The target was CheW, a bacterial chemotaxis protein that acts as an adaptor linking chemoreceptors to the kinase CheA. The chain used here, which may be one domain of the protein, is numbered in order from its first residue.

Target sequence: MPHEEQNLYVQAQVGGEMIGFPVGAVREIIHVPPISRIPRAPRWLRGAAALRGQTIPIVCLRERFGMEPVQPSPQMRIVVAEVYGQAVGFLVDSVYTVHRFTESDIEPPAALLLNEQNSYVQAIGHDGEKLVLLLNPNHLLEKKQIEKLNHLQSSSQ

The binder was a minibinder of 94 residues, built from four helices joined by loops.

Starting binder sequence: GSEEYLAAVAALRERYAGAVPVGGDQAIFLIGLRQHYRRNGLDTSEVDRRLEEANESFRRQGAPPLTMEEIERLGELLEAYQAERRAAREAARQ

Predicted complex (target, then binder):
Amino acid sequence: MPHEEQNLYVQAQVGGEMIGFPVGAVREIIHVPPISRIPRAPRWLRGAAALRGQTIPIVCLRERFGMEPVQPSPQMRIVVAEVYGQAVGFLVDSVYTVHRFTESDIEPPAALLLNEQNSYVQAIGHDGEKLVLLLNPNHLLEKKQIEKLNHLQSSSQ
Amino acid sequence: GSEEYLAAVAALRERYAGAVPVGGDQAIFLIGLRQHYRRNGLDTSEVDRRLEEANESFRRQGAPPLTMEEIERLGELLEAYQAERRAAREAARQ
């Protein structure tokens, strides 16, 4: 891949934050389907949804980031991303376009983002006056959580 | 410019508002990816296949598919939009 491609992100809004998913991790962007709740799951695991006959887990990013939940909105989307080789849906408030951040537009995360709850932010991108939290999706969930979600997906067979 | 791109995005979202699972945002994502691949001389055949998959889904649901003309136009509008934003950022640094 050319040097510039590794700085491509899909931008999305989650509460007061603009975030970016690396393009290489994004499989697709879908409308929010009916979501079946998973009993005794963490609050941020909204549930599971059918996608072309496969069941994928749905993570609510507002709750994953410790924000207050909101009522559903027609602008909400699910970003289906690859996390440790598995499809995981991320519920976001809205999605924007693919954006390329040059090296001069990227800086390391601020010190206040250096706790375990913010480890998924790998960089801060500048898009005009806006700050965009550039994510590593593999840091949004632990490998053991993915193993649990993989069992949920395989049980839908 | 930027207004033209944003208007095209809004139109695509409206056109496919009733489509499932994918709608206008999937199309916008793939068109953006396609434009970046073209700009860098990369093969777009896999992205084109994914756009055709989206179009097949749109057709099955009674929505008009995207034409190649529309795909290329939106890609050009996106490129102009992003060039404007880069130029504004460069100017602010000076």

The binding site on CheW was mostly the faces and edges of strands. One stretch ran from R27 to I30 and another from V95 to R100, with L8, V10, L51, R77, H126 and D127 nearby. V23, S104 and D105 came from helices, and loops supplied V26, H31, R52 and E129. The site therefore mixed three kinds of surface: a greasy patch (V10, V23, V26, I29, V98), a set of positive side chains (R27, R52, R77, R100) and a few acids (E28, D105, D127).

The starting binder met each of them. F29 and L33 on its helix 2 sat in the greasy patch, D25 paired with the target's R77, and R85, R89 and R93 on helix 4 reached the target's acids. Several binder side chains also hydrogen bonded to the target's backbone. Structures and binding effects alike were calculated, not measured, and whether any of these designs really binds is unknown. Each trial below changed the incumbent, meaning the best design so far, and a substitution was carried forward only if it was predicted to beat it.

The first trial was V22P. V22 sat in the loop between helices 1 and 2 and made only light contact with the target's E28, I29, I30, H31 and R52. Predicted binding affinity following V22P turned out much lower, and the starting design remained the incumbent. The model could not place the variant with confidence, so there were no new contacts to read. Proline is more rigid than valine, and a stiffer loop may not have suited this spot.

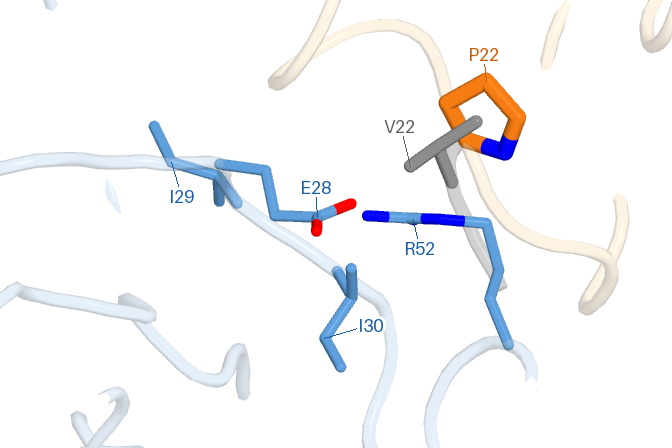
Close-up of V22P, with the old side chain in gray, the new one in orange and the target's E28, I29, I30 and R52 in blue. Dashes in these pictures mark polar contacts in a single prediction; a bond that most other predictions lack is treated as absent in the text.

The next trial was R13I, on helix 1. The side chain of R13 hydrogen bonded to the backbone of the target's V95. If R13I were tested, it should come out far behind the incumbent, which stayed in place. Again no trustworthy placement emerged. Isoleucine has no polar group in its side chain, so it could not have replaced that hydrogen bond, which is the likely cost.

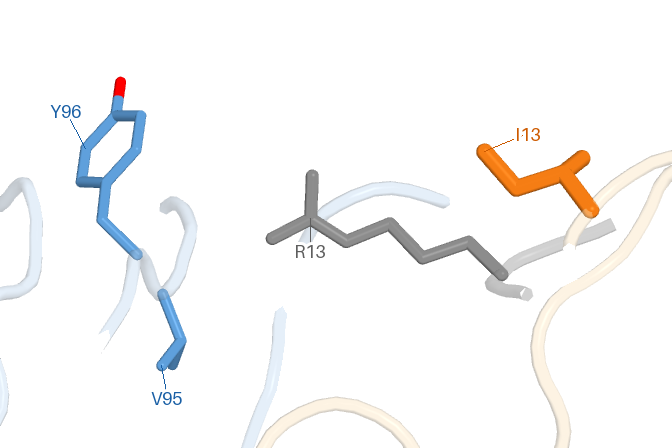
Close-up of R13I, laid onto the earlier design's pose, with the target's V95 and Y96.

Then came Q26I, near the start of helix 2. Q26 lay against the target's E28, and its side chain hydrogen bonded to the backbone of I29. On this prediction, Q26I would make binding much weaker, and the incumbent was kept. The variant's position on the target was uncertain. The likely reason resembles that for R13I: a greasy side chain cannot make the hydrogen bond that glutamine made.

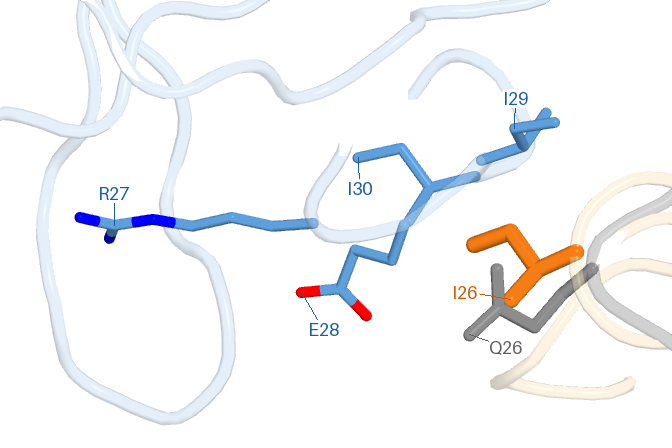
Close-up of Q26I, laid onto the earlier design's pose, with the target's R27, E28, I29 and I30.

The following trial was H36V, further along helix 2. H36 rested against the target's L8 and V98. The H36V variant showed strongly reduced predicted binding to the target, so the incumbent did not change. No reliable pose was found for it. Valine is greasy enough for such neighbors but smaller than histidine and not aromatic, so it may have filled the space less well.

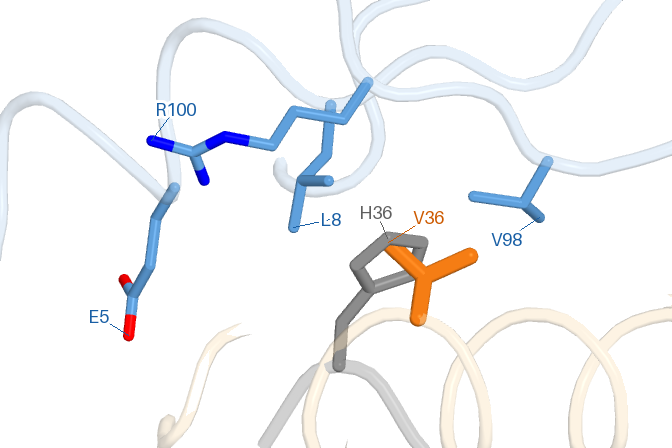
Close-up of H36V, with the target's E5, L8, V98 and R100.

The next trial, S57D, was on helix 3. S57 had no lasting contact with the target. Predicted binding affinity following S57D turned out higher, and the variant became the new incumbent. D57 formed a salt bridge with the target's R52. The inference is simple: a negative side chain gave a positive one a partner where serine had offered none.

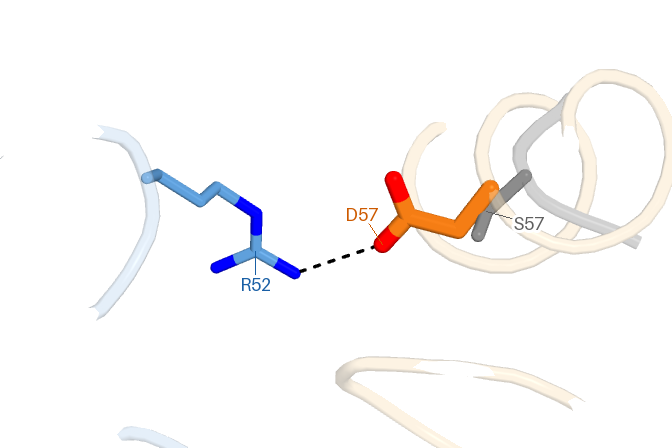
Close-up of S57D, with the target's R52.

R50F was tried on that new incumbent, also on helix 3. The side chain of R50 hydrogen bonded to the backbone of the target's V26 and R27. If R50F were tested, it should come out far behind the incumbent, so S57D alone was kept. F50 found no lasting contact of its own. Elsewhere, R89 lost its salt bridge with D127 and moved against H126, while the side chain of R85 gained a hydrogen bond to the backbone of D127. Phenylalanine's side chain cannot hydrogen bond as arginine's did, which probably explains at least part of the loss.

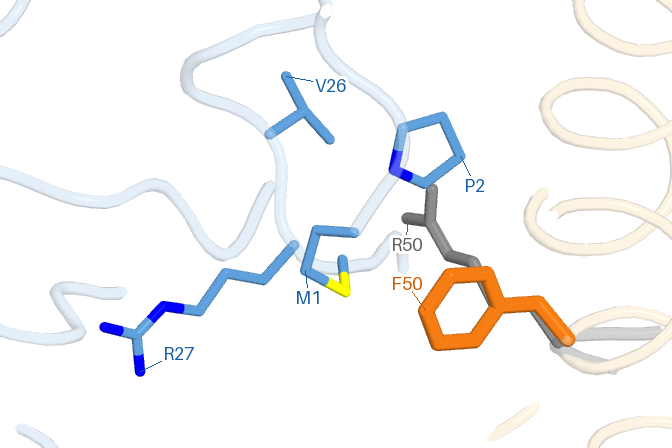
Close-up of R50F, with the target's M1, P2, V26 and R27.

The next trial was Y16N, on helix 1. Y16 made only a faint contact with the target's H31. On this prediction, Y16N would make binding much weaker, and the incumbent stood. N16 touched H31 just as faintly. Other contacts shifted: P21 came away from L51, R89 lost its salt bridge with D127, and R39 came near the like-charged R100, while R13 and R85 gained hydrogen bonds to the backbone of Y96 and D127. These mixed changes do not clearly explain so large a drop. Tyrosine may have mattered more within the binder than at the interface, but that is a guess.

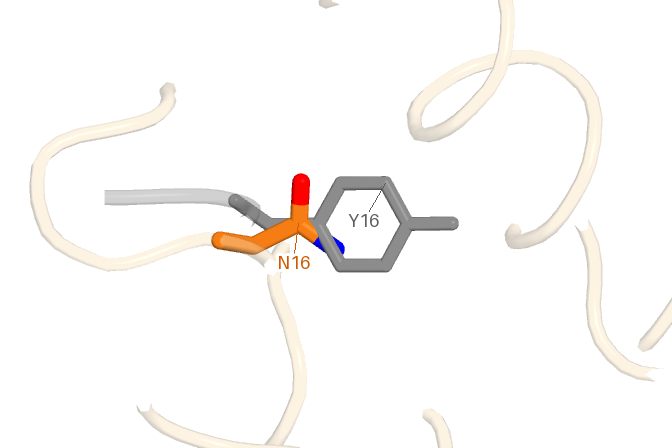
Close-up of Y16N, where no target residue is close enough to be drawn.

G23K followed, in the loop just before helix 2. G23 lay close to the target's H31 but made little contact with it. The G23K variant showed strongly reduced predicted binding to the target, and the incumbent was unchanged. The model gave no dependable placement. Glycine has no side chain, so lysine added both bulk and charge in a tight part of the interface, which is the likeliest trouble.

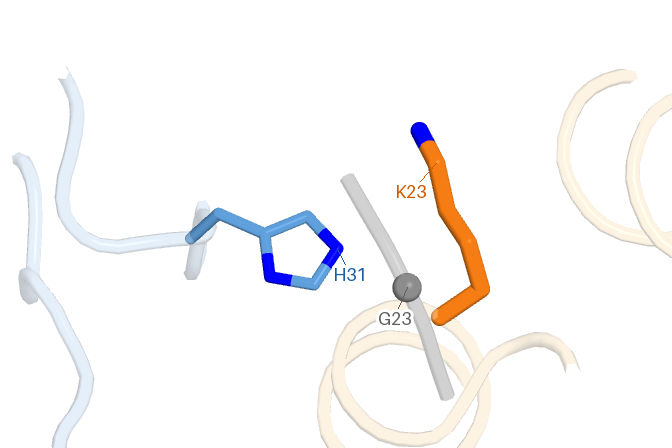
Close-up of G23K, with the target's H31.

The next trial returned to position 26 with Q26K. As before, Q26 touched E28 and its side chain hydrogen bonded to the backbone of I29. Predicted binding affinity following Q26K turned out much lower, and the incumbent held. The pose could not be trusted. This result is harder to explain than that for Q26I, because lysine can hydrogen bond and its charge is opposite to that of E28. It does show that a polar side chain alone was not enough here.

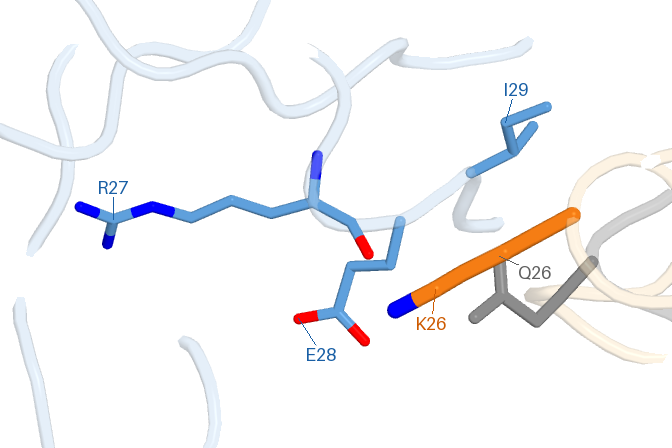
Close-up of Q26K, laid onto the earlier design's pose, with the target's R27, E28 and I29.

D25K came next, at the start of helix 2. D25 lay against the target's R77 and formed a salt bridge with it. If D25K were tested, it should come out far behind the incumbent, which was retained. No firm pose was obtained. Lysine reversed the charge, so an attraction to R77 probably became a repulsion.

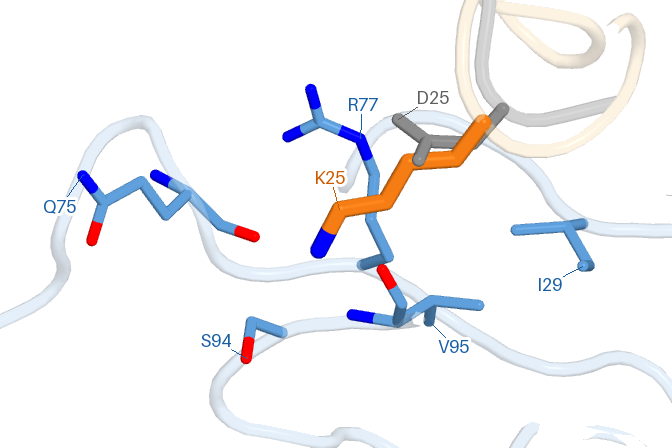
Close-up of D25K, laid onto the earlier design's pose, with the target's I29, Q75, R77, S94 and V95.

Position 26 was tried again with Q26W, replacing the same glutamine and its contacts with E28 and I29. On this prediction, Q26W would make binding much weaker, and the incumbent remained. W26 did reach the target, lying against R27, E28 and I29, and P21 and V22 gained contacts with R52 and E28. What it lacked was the hydrogen bond to the backbone of I29, and R85 now sat near the like-charged K130. More contact area evidently did not make up for what was lost.

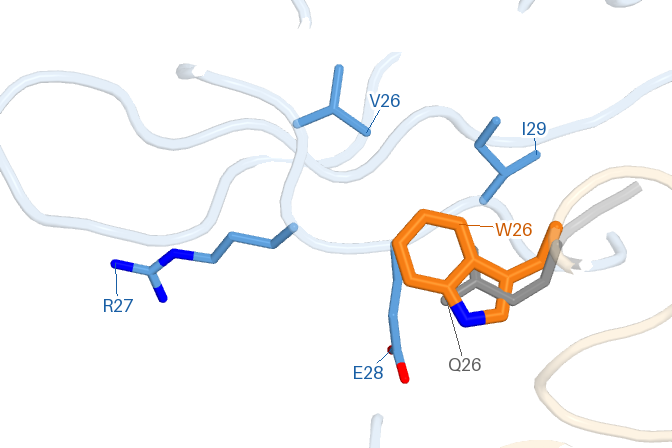
Close-up of Q26W, with the target's V26, R27, E28 and I29.

The next trial was R13Y. In the incumbent, R13 still hydrogen bonded through its side chain to the backbone of V95, although it also sat near the like-charged R77. The R13Y variant showed strongly reduced predicted binding to the target, and the incumbent stayed. Y13 kept no lasting contact. V20 and E53 gained contacts with H31 and R52, and Q26 gained a backbone-to-backbone hydrogen bond with I29, but A19 lost its backbone hydrogen bond to H31. As with R13I, the loss of arginine's hydrogen bond is the likeliest cost, and easing the charge clash with R77 did not repay it.

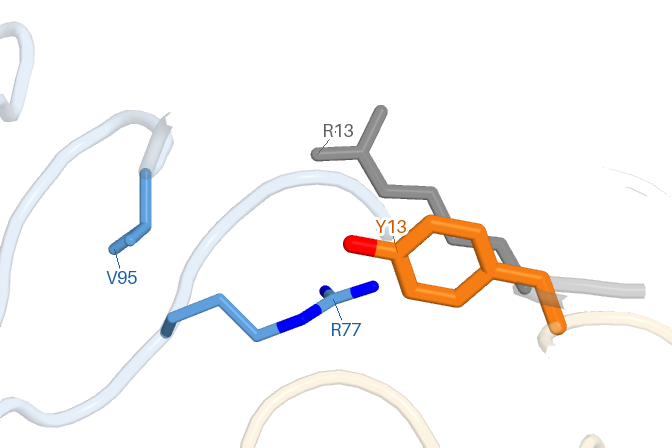
Close-up of R13Y, with the target's R77 and V95.

Y16I revisited the tyrosine on helix 1 that only grazed H31. Predicted binding affinity following Y16I turned out much lower, leaving the incumbent as it was. This time the model settled on no clear pose. Isoleucine is greasy where asparagine is polar, yet both fell far short, so polarity alone does not account for the result. The target contacts do not explain it either.

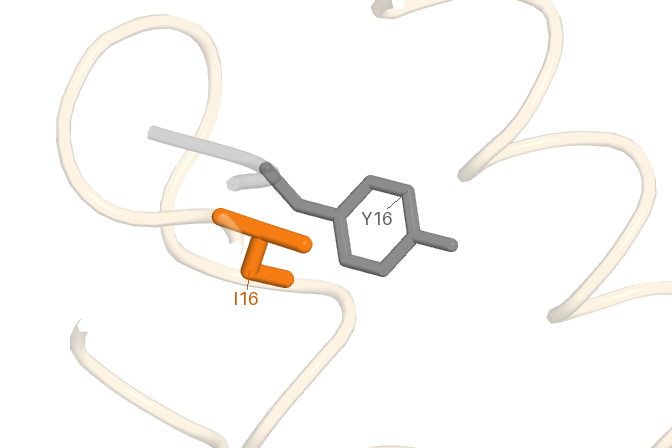
Close-up of Y16I, where no target residue is close enough to be drawn.

D25Y then replaced the aspartate that paired with the target's R77. If D25Y were tested, it should come out far behind the incumbent, which was not replaced. The placement was again uncertain. Tyrosine carries no negative charge, so the salt bridge could not form. Together with D25K, this suggests that removing the acid was costly even without adding a positive charge.

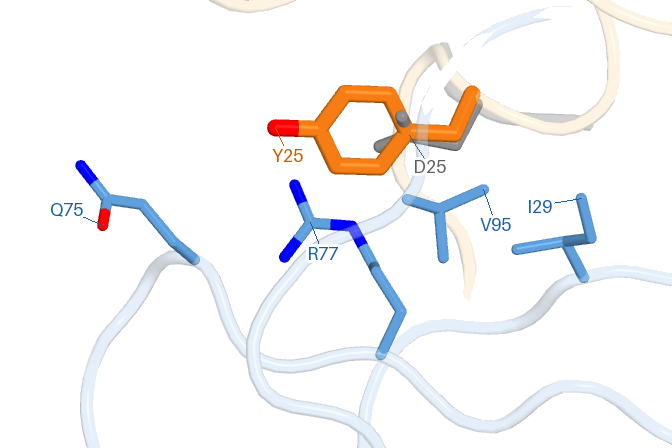
Close-up of D25Y, laid onto the earlier design's pose, with the target's I29, Q75, R77 and V95.

The next trial was L78I, on helix 4, where L78 made only slight contact with the target's T97. On this prediction, L78I would make binding no different, and with nothing gained the incumbent was kept. I78 touched T97 just as lightly, and P21 gained a contact with R52. Leucine and isoleucine are alike in size and greasiness, which fits the result.

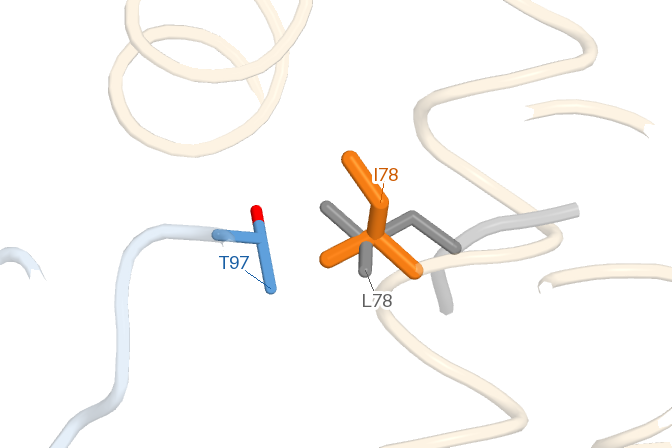
Close-up of L78I, with the target's T97.

L78F was tried at the same position, replacing the same lightly placed leucine. The L78F variant showed improved predicted binding to the target and became the new incumbent, now carrying S57D and L78F. F78 settled against V98, and the whole binder shifted slightly on the target. Y5 now lay against T97, P21 reached R52, and the side chain of R13 gained a hydrogen bond to the backbone of Y96, while F29 left V98 and R89 lost its salt bridge with D127. A larger, aromatic side chain probably covered more of the greasy surface, though the shift makes it hard to say how much of the gain came from F78 itself.

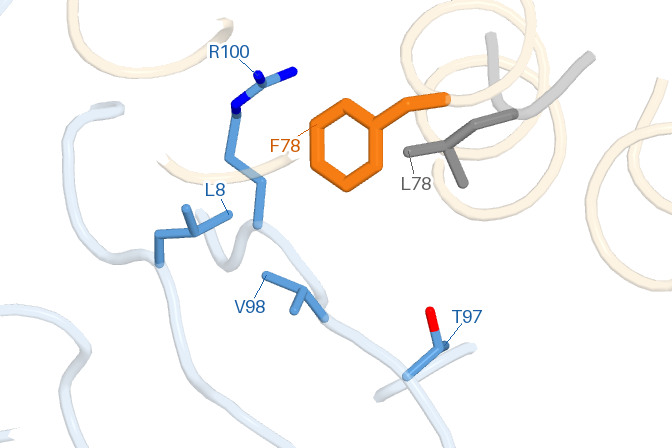
Close-up of L78F, with the target's L8, T97, V98 and R100.

Q35F came next, on helix 2, where Q35 only brushed the target's R100. Predicted binding affinity following Q35F turned out lower, by a plain margin rather than a large one, and the incumbent was kept. F35 made no lasting contact. D25 moved from I29 to R77, and I28 and F29 gained contacts with T97 and V98, but Y5 lost its hydrogen bond to T97 and R13 lost the one to the backbone of Y96. Those lost hydrogen bonds may account for the drop.

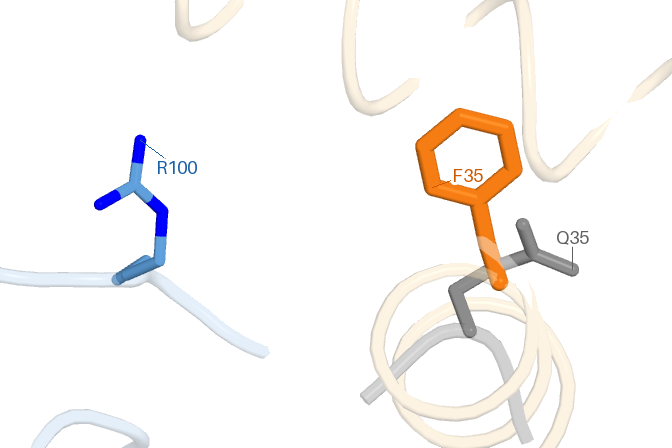
Close-up of Q35F, with the target's R100.

The overall best was therefore the starting binder with S57D and L78F, predicted to bind far better than the start.

Final binder sequence: GSEEYLAAVAALRERYAGAVPVGGDQAIFLIGLRQHYRRNGLDTSEVDRRLEEANEDFRRQGAPPLTMEEIERLGELFEAYQAERRAAREAARQ

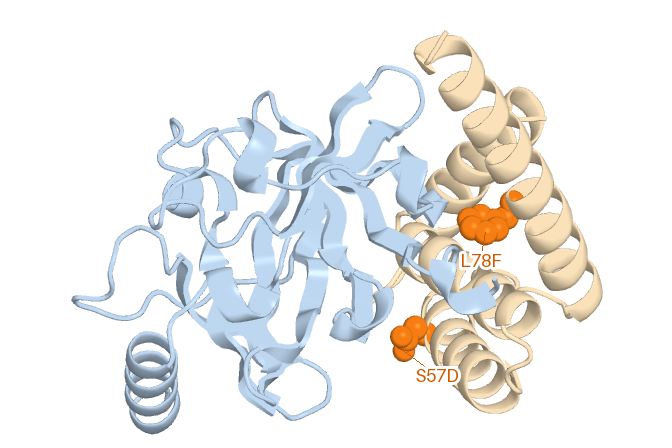
The whole final complex, with the target in pale blue, the binder in pale orange and the side chains that differ from the start as orange spheres.

What did this target want from a binder? The predictions favored a greasy center with matched charges and hydrogen bonds around it. In the final model, F29 and L33 filled the patch around V10, V23, V26 and I29, and F78 covered V98. At position 78, isoleucine did no better than leucine, whereas phenylalanine did. The same residue at position 35 found nothing to rest on, so aromatic bulk was favored only where it met greasy surface.

The target's arginines favored acids opposite them: D25 for R77 and D57 for R52. Both replacements for D25, one positive and one neutral, were predicted to be much worse. On helix 4, R85 and R89 answered the target's acids D127 and D105, though neither was tested by substitution.

The exposed strand backbone favored side chains that could hydrogen bond to it. R13, Q26 and R50 did this, and every replacement tried at those positions was predicted to be much worse. Greasy replacements could not make such bonds, but lysine at 26 and tyrosine at 13 failed too, so the particular side chain seemed to matter, not just its polarity.

The predictions also favored leaving G23 and V22 alone in the tight loop near H31, and keeping H36 against L8 and V98, though each rests on a single substitution. Y16 is best kept as well, for reasons its target contacts do not show.